Researcher: The target is an ETS domain-containing protein from Endopterygota, possibly just one domain of it: MPASDITSGSGQIQLWQFLLELLSDSTNATCITWEGTNGEFKLTDPDEVARRWGERKSKPNMNYDKLSRALR

The starting design is a 78-residue minibinder: SEEEEEEFIIIETDNLIIPIVITRRGGDIRVVIDFYSKDGSELLKRIRMYFEGVSESLLKFVEAIIESVIDFMVKLLQ

How does it sit?

Modeller: All structures and binding outcomes here are computed, not measured. The binder's fourth strand pairs with a target strand, with binder R48, Y50 and E52 making backbone hydrogen bonds along target F41 to L43. In the following loop, binder V54 and L58 meet target P46. The binder's helix then lays F61, I65, S68 and F72 across a largely hydrophobic target surface that includes L15, W16, L19 and W53. This design is the parent sequence, against which each candidate is compared until one improves on it.

Researcher: What happens with A64→E/I65→V in the binder's helix?

Modeller: A64 grazes target L15, and I65 rests against target L15 and L19. Predicted binding is essentially unchanged, so the parent sequence stays. Valine keeps the isoleucine's partners, while glutamate only brushes target L15, W53 and K57. A smaller hydrophobic residue seems adequate at 65, at least in this pairing.

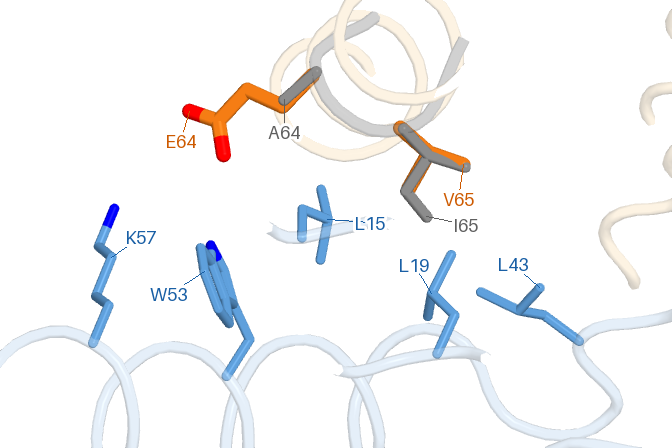
A64→E/I65→V is shown near target L15, L19, W53 and K57, with old side chains gray, new ones orange and target residues blue. Dashes in these pictures mark polar contacts in a single prediction; the discussion ignores those that don't recur across predictions.

Researcher: Binder Y50 bonds to the backbone of target F41 and L43 and lies against target K42. What about Y50→I?

Modeller: Predicted affinity falls sharply, and the binder can no longer be placed reliably. Isoleucine suits strands and offers the same backbone groups, so the loss probably lies in the side chain, perhaps the broad ring that tyrosine lays along the lysine.

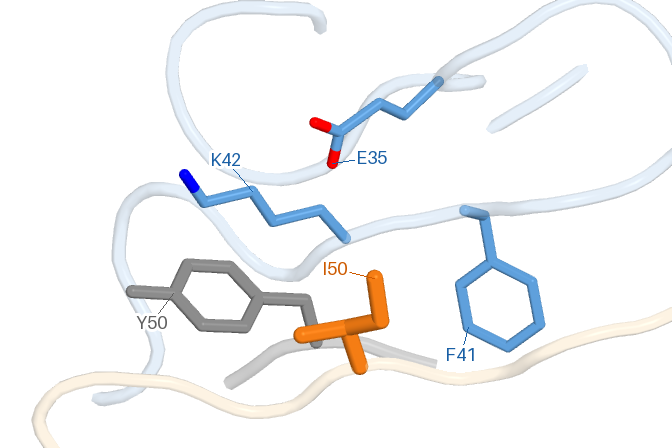
Y50→I is shown with target E35, F41 and K42.

Researcher: And R48→Q/E63→I?

Modeller: Binder R48 leans on target E40 and pairs with the backbone of target F41, while binder E63 scarcely reaches target L71. Predicted binding is reduced, with no dependable pose. Removing a positive charge beside a glutamate could matter, but either substitution may be responsible.

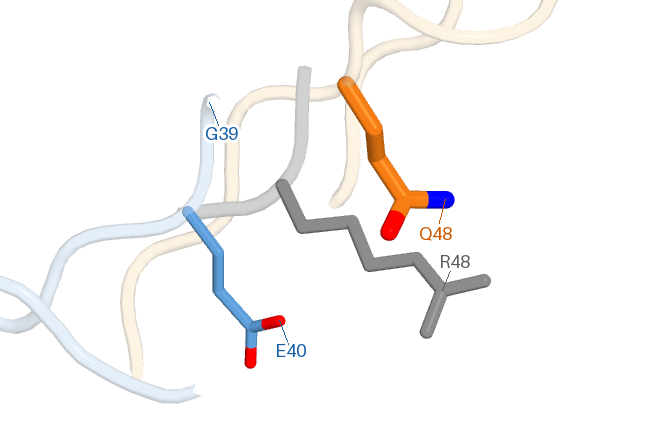
R48→Q is laid onto the earlier design's pose beside target G39 and E40.

Researcher: Binder M49 contacts target F41, and binder L58 contacts target P46 and D47. How does M49→F/L58→F fare?

Modeller: There is a large fall in predicted affinity, and the complex becomes uncertain. Both substitutions put rigid rings where more adaptable side chains sit, so crowding is plausible at either site.

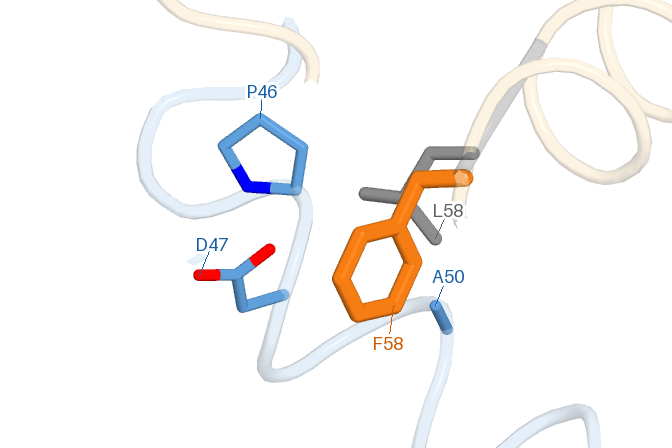
L58→F appears with target P46, D47 and A50.

Researcher: What does F72→Y do, where the binder's helix meets target W16?

Modeller: Predicted binding is greatly reduced. Tyrosine adds only a hydroxyl, which this sequence appears to accommodate poorly, but without a trustworthy pose the contacts cannot say why.

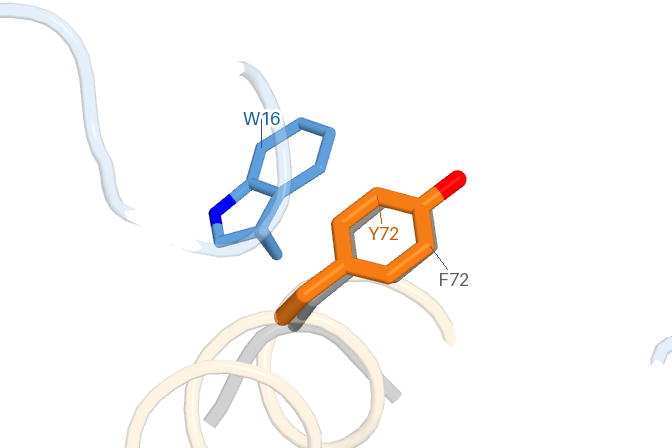
F72→Y is shown beside target W16.

Researcher: How about S68→V/I70→K?

Modeller: Binder S68 nestles against target L15 and W16 and hydrogen-bonds to the tryptophan's backbone. Binder I70 has no consistent partner on the target. Predicted affinity falls steeply, leaving the placement unresolved. Valine lacks the hydroxyl for that bond, a likely cost, although the lysine might also disturb the binder's own fold.

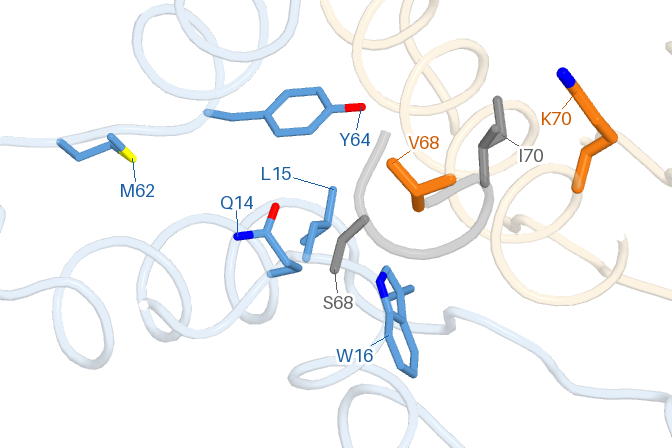
S68→V/I70→K appears with target Q14, L15, W16, M62 and Y64.

Researcher: E7, on the binder's first strand, makes no lasting target contact. What follows from E7→Q?

Modeller: Predicted binding is reduced, and no clear arrangement emerges. A negative charge is removed, but the interface contacts do not explain the result.

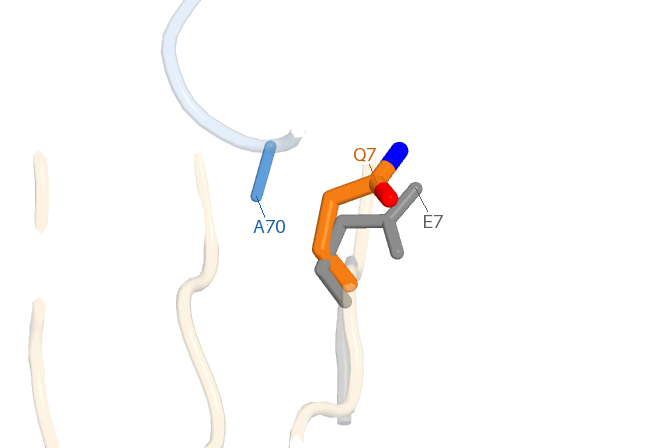
E7→Q is shown with target A70.

Researcher: Binder E52 forms a salt bridge with target K42 and a backbone bond with target L43. What about E52→D?

Modeller: Predicted affinity rises substantially, and this candidate becomes the parent sequence. Aspartate keeps both interactions and also settles against target T44. Being a methylene shorter, it probably holds the same charge closer to the paired strands, with less flexibility to lose on binding.

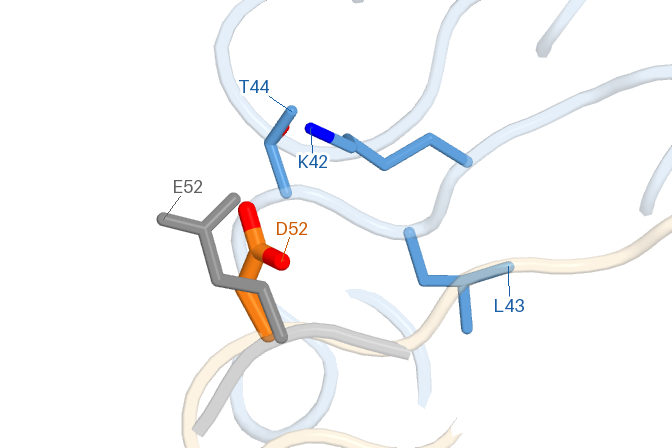
E52→D appears beside target K42, L43 and T44.

Researcher: And M73→I, at a binder helix position with no regular target contact?

Modeller: Predicted affinity falls. Isoleucine finds no steady partner either, so the cause may be indirect. Side chains that branch next to the backbone generally suit helices less well than methionine does.

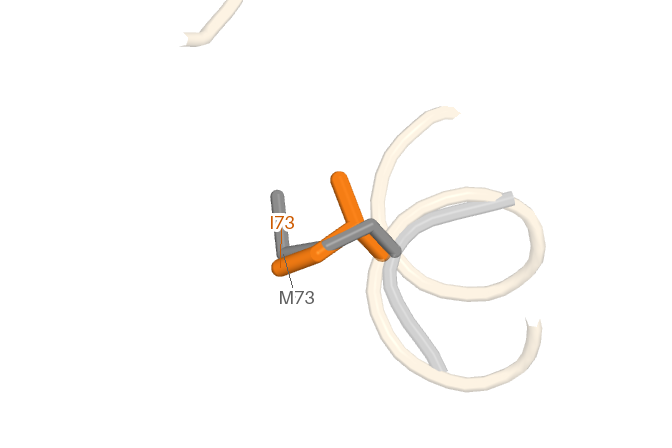
M73→I is shown with the old binder laid onto the new pose and no target residue close enough to draw.

Researcher: What comes of Y50→R/L58→N?

Modeller: In this parent sequence, binder Y50 lies against target E40 and K42 and hydrogen-bonds to that glutamate, while binder L58 covers target P46 and D47. Predicted binding is reduced, and the pose shifts. Arginine preserves the strand pairing and the lysine contact but loses target E40. Binder N58 and S55 now hydrogen-bond to target D47, and binder F51 reaches target P46. Losing the ring and placing a positive charge beside a lysine may outweigh those gains, though this pair alone cannot establish that.

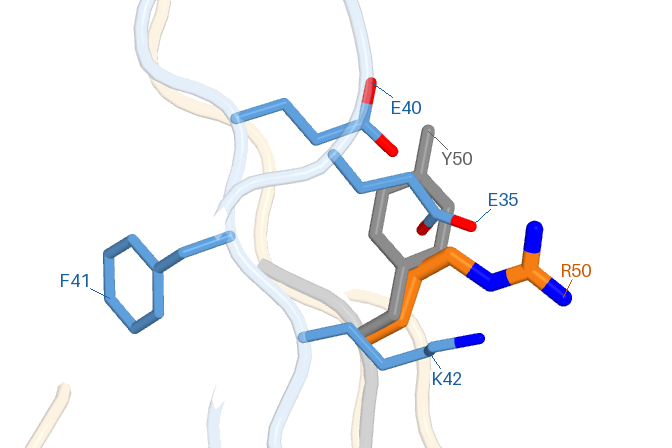
Y50→R is shown with target E35, E40, F41 and K42.

Researcher: Binder F61 sits among target L15, V49, A50 and W53. How does F61→M turn out?

Modeller: Predicted affinity falls a long way, and the docking is no longer credible. Methionine is also hydrophobic, which suggests that this patch needs the breadth and rigidity of a ring as well.

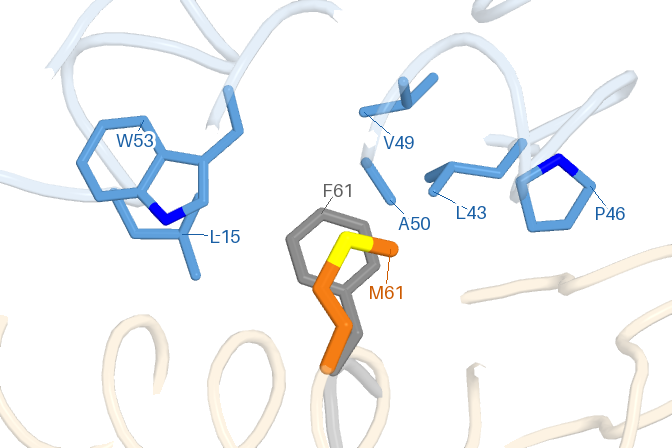
F61→M is laid onto the earlier design's pose among target L15, V49, A50 and W53.

Researcher: What about L58→N alone, replacing the leucine against target P46 and D47?

Modeller: Predicted binding is improved, and the substitution joins E52→D in the parent sequence. Asparagine hydrogen-bonds to target D47, as does binder S55, including through a backbone bond. A small polar residue probably suits this carboxylate better than a hydrophobic one. The result also points to Y50→R as the liability in the earlier pair.

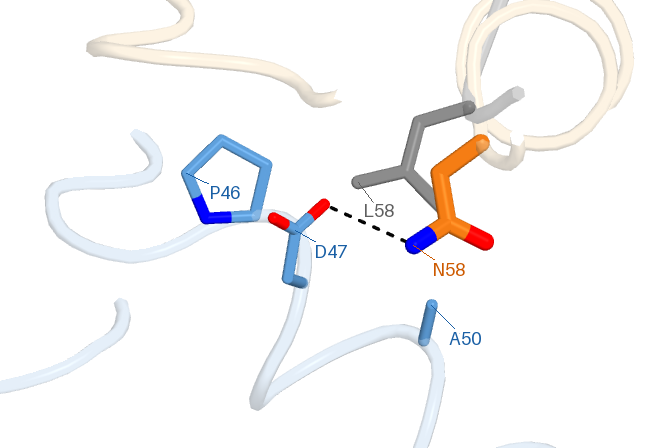
L58→N appears with target P46, D47 and A50.

Researcher: Binder D52 touches target T44 and forms the salt bridge to target K42. What does D52→Q give?

Modeller: A steep fall in predicted affinity. Glutamine still touches both residues and keeps the backbone bond to target L43, but an ordinary hydrogen bond replaces the salt bridge. Binder Y50 also loses its bond to target E40. Charge and short reach both seem to count here.

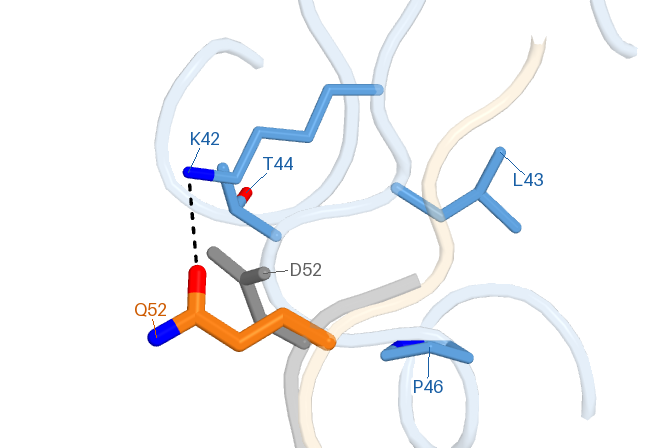
D52→Q is shown with target K42, L43, T44 and P46.

Researcher: And R46→S, where the binder's arginine just skims target N38 and G39?

Modeller: Predicted binding is about the same, so the substitution is not kept. Serine makes the same faint contacts, suggesting that the long charged side chain contributes little at this edge.

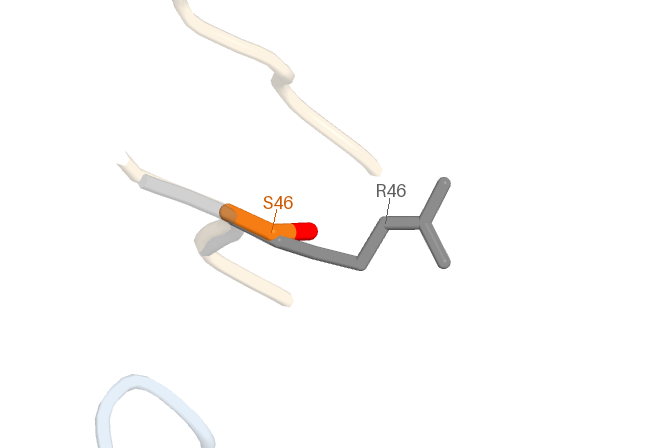
R46→S is shown with no target residue near enough to draw.

Researcher: How does I47→L/F72→Y compare?

Modeller: Binder I47 lightly touches target G39 and F41, and binder F72 rests on target W16. Predicted binding is strongly reduced. Leucine loses the slight contact with target F41, while tyrosine stays on the tryptophan. Such small contact changes hardly explain the loss, although F72→Y alone is also costly in the starting design.

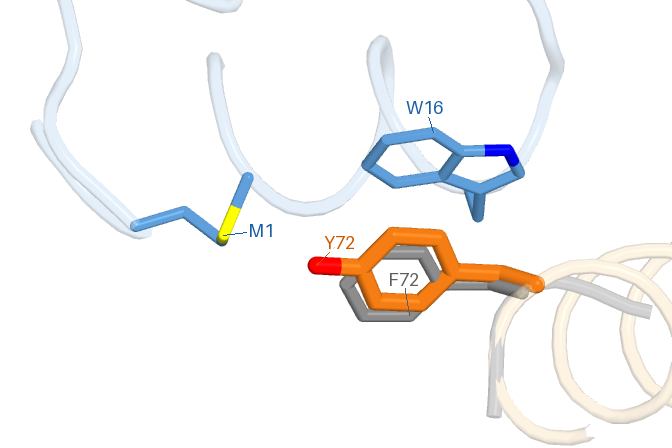
F72→Y appears with target M1 and W16.

Researcher: Binder V54 meets target P46, while binder V69 has no stable target contact. What about V54→I/V69→I?

Modeller: Predicted affinity rises, and both substitutions enter the parent sequence. I54 remains against the proline, and I69 just reaches target W16 and F41. Each adds a carbon, plausibly filling space around the hydrophobic interface, but neither can be credited separately.

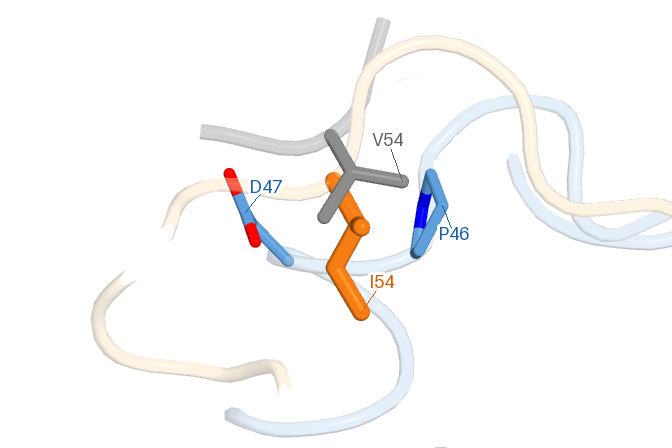
V54→I is shown beside target P46 and D47.

Researcher: In this parent sequence, binder F72 still lies on target W16. What does F72→Y do here?

Modeller: Predicted binding is roughly unchanged, so phenylalanine stays. Tyrosine contacts target M1 as well as W16, and binder I69 sits more fully against that tryptophan. The new isoleucines may help accommodate the hydroxyl, though that is an inference. A substitution that is costly in one sequence can be neutral in a close relative.

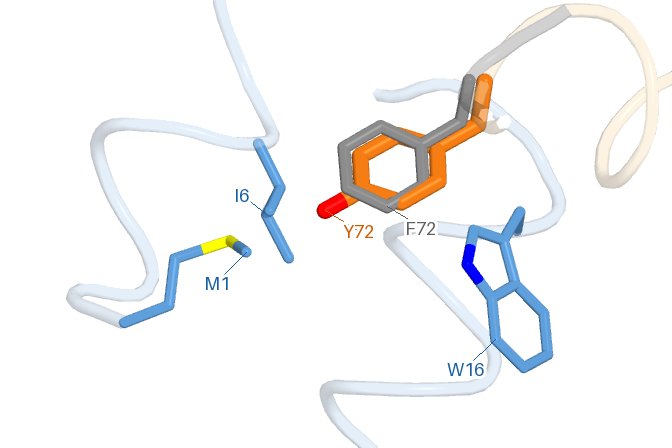
F72→Y is shown among target M1, I6 and W16.

Researcher: And D52→S/D71→E?

Modeller: Binder D52 engages target K42, L43 and T44, whereas binder D71 has no persistent target contact. Predicted affinity falls heavily, and no reliable complex results. Loss of the salt bridge is the likelier cause, consistent with D52→Q, but a contribution from D71→E cannot be excluded.

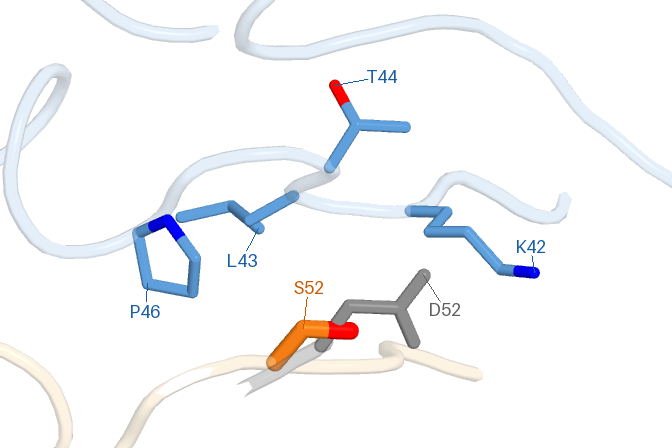
D52→S is laid onto the earlier design's pose near target K42, L43, T44 and P46.

Researcher: Which design is best overall?

Modeller: The one carrying E52→D/V54→I/L58→N/V69→I. Its predicted binding is greatly improved over the start, and its interface is modelled with confidence. Its sequence is: SEEEEEEFIIIETDNLIIPIVITRRGGDIRVVIDFYSKDGSELLKRIRMYFDGISESNLKFVEAIIESIIDFMVKLLQ

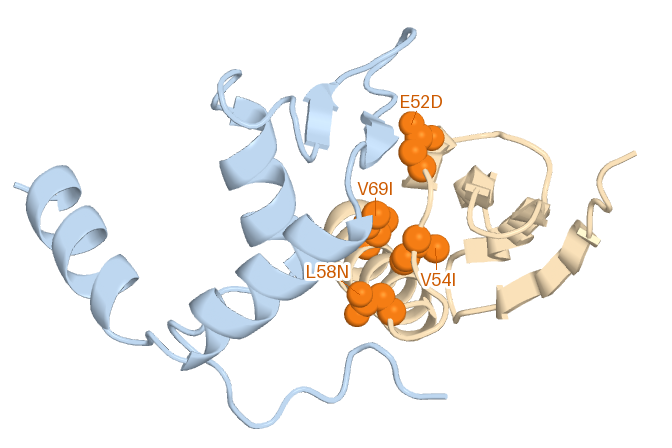
The whole final complex shows the target in pale blue and the binder in pale orange, with side chains that differ from the start as orange spheres.

Researcher: What does this target want from a binder?

Modeller: The predictions favor a strand, at binder positions 48 to 52, paired with the backbone of target F41 and L43. Target K42 is best served by tyrosine at binder position 50 and a short acidic side chain, aspartate, at 52. Binder R48 lies by target E40, while binder M49 and F51 supply hydrophobic contact with target F41 and L43. In the loop, they favor a branched hydrophobic residue at 54 against target P46, with serine at 55 and asparagine at 58 hydrogen-bonding to target D47.

Along the binder's helix, they favor phenylalanine at 61 among target L15, V49, A50 and W53, and an aliphatic residue at 65 against target L15 and L19. Target W16 is met by serine at 68, bonding to its backbone, and by a ring at 72, where phenylalanine is more dependable than tyrosine.

The predictions argue against neutralizing binder position 52 or giving up the rings at 50 and 61. Phenylalanines at 49 and 58, glutamine at 48 and valine at 68 are suspect, though that evidence comes only from paired substitutions. Even positions without steady target contact, such as binder 7 and 73, can cost predicted affinity when changed.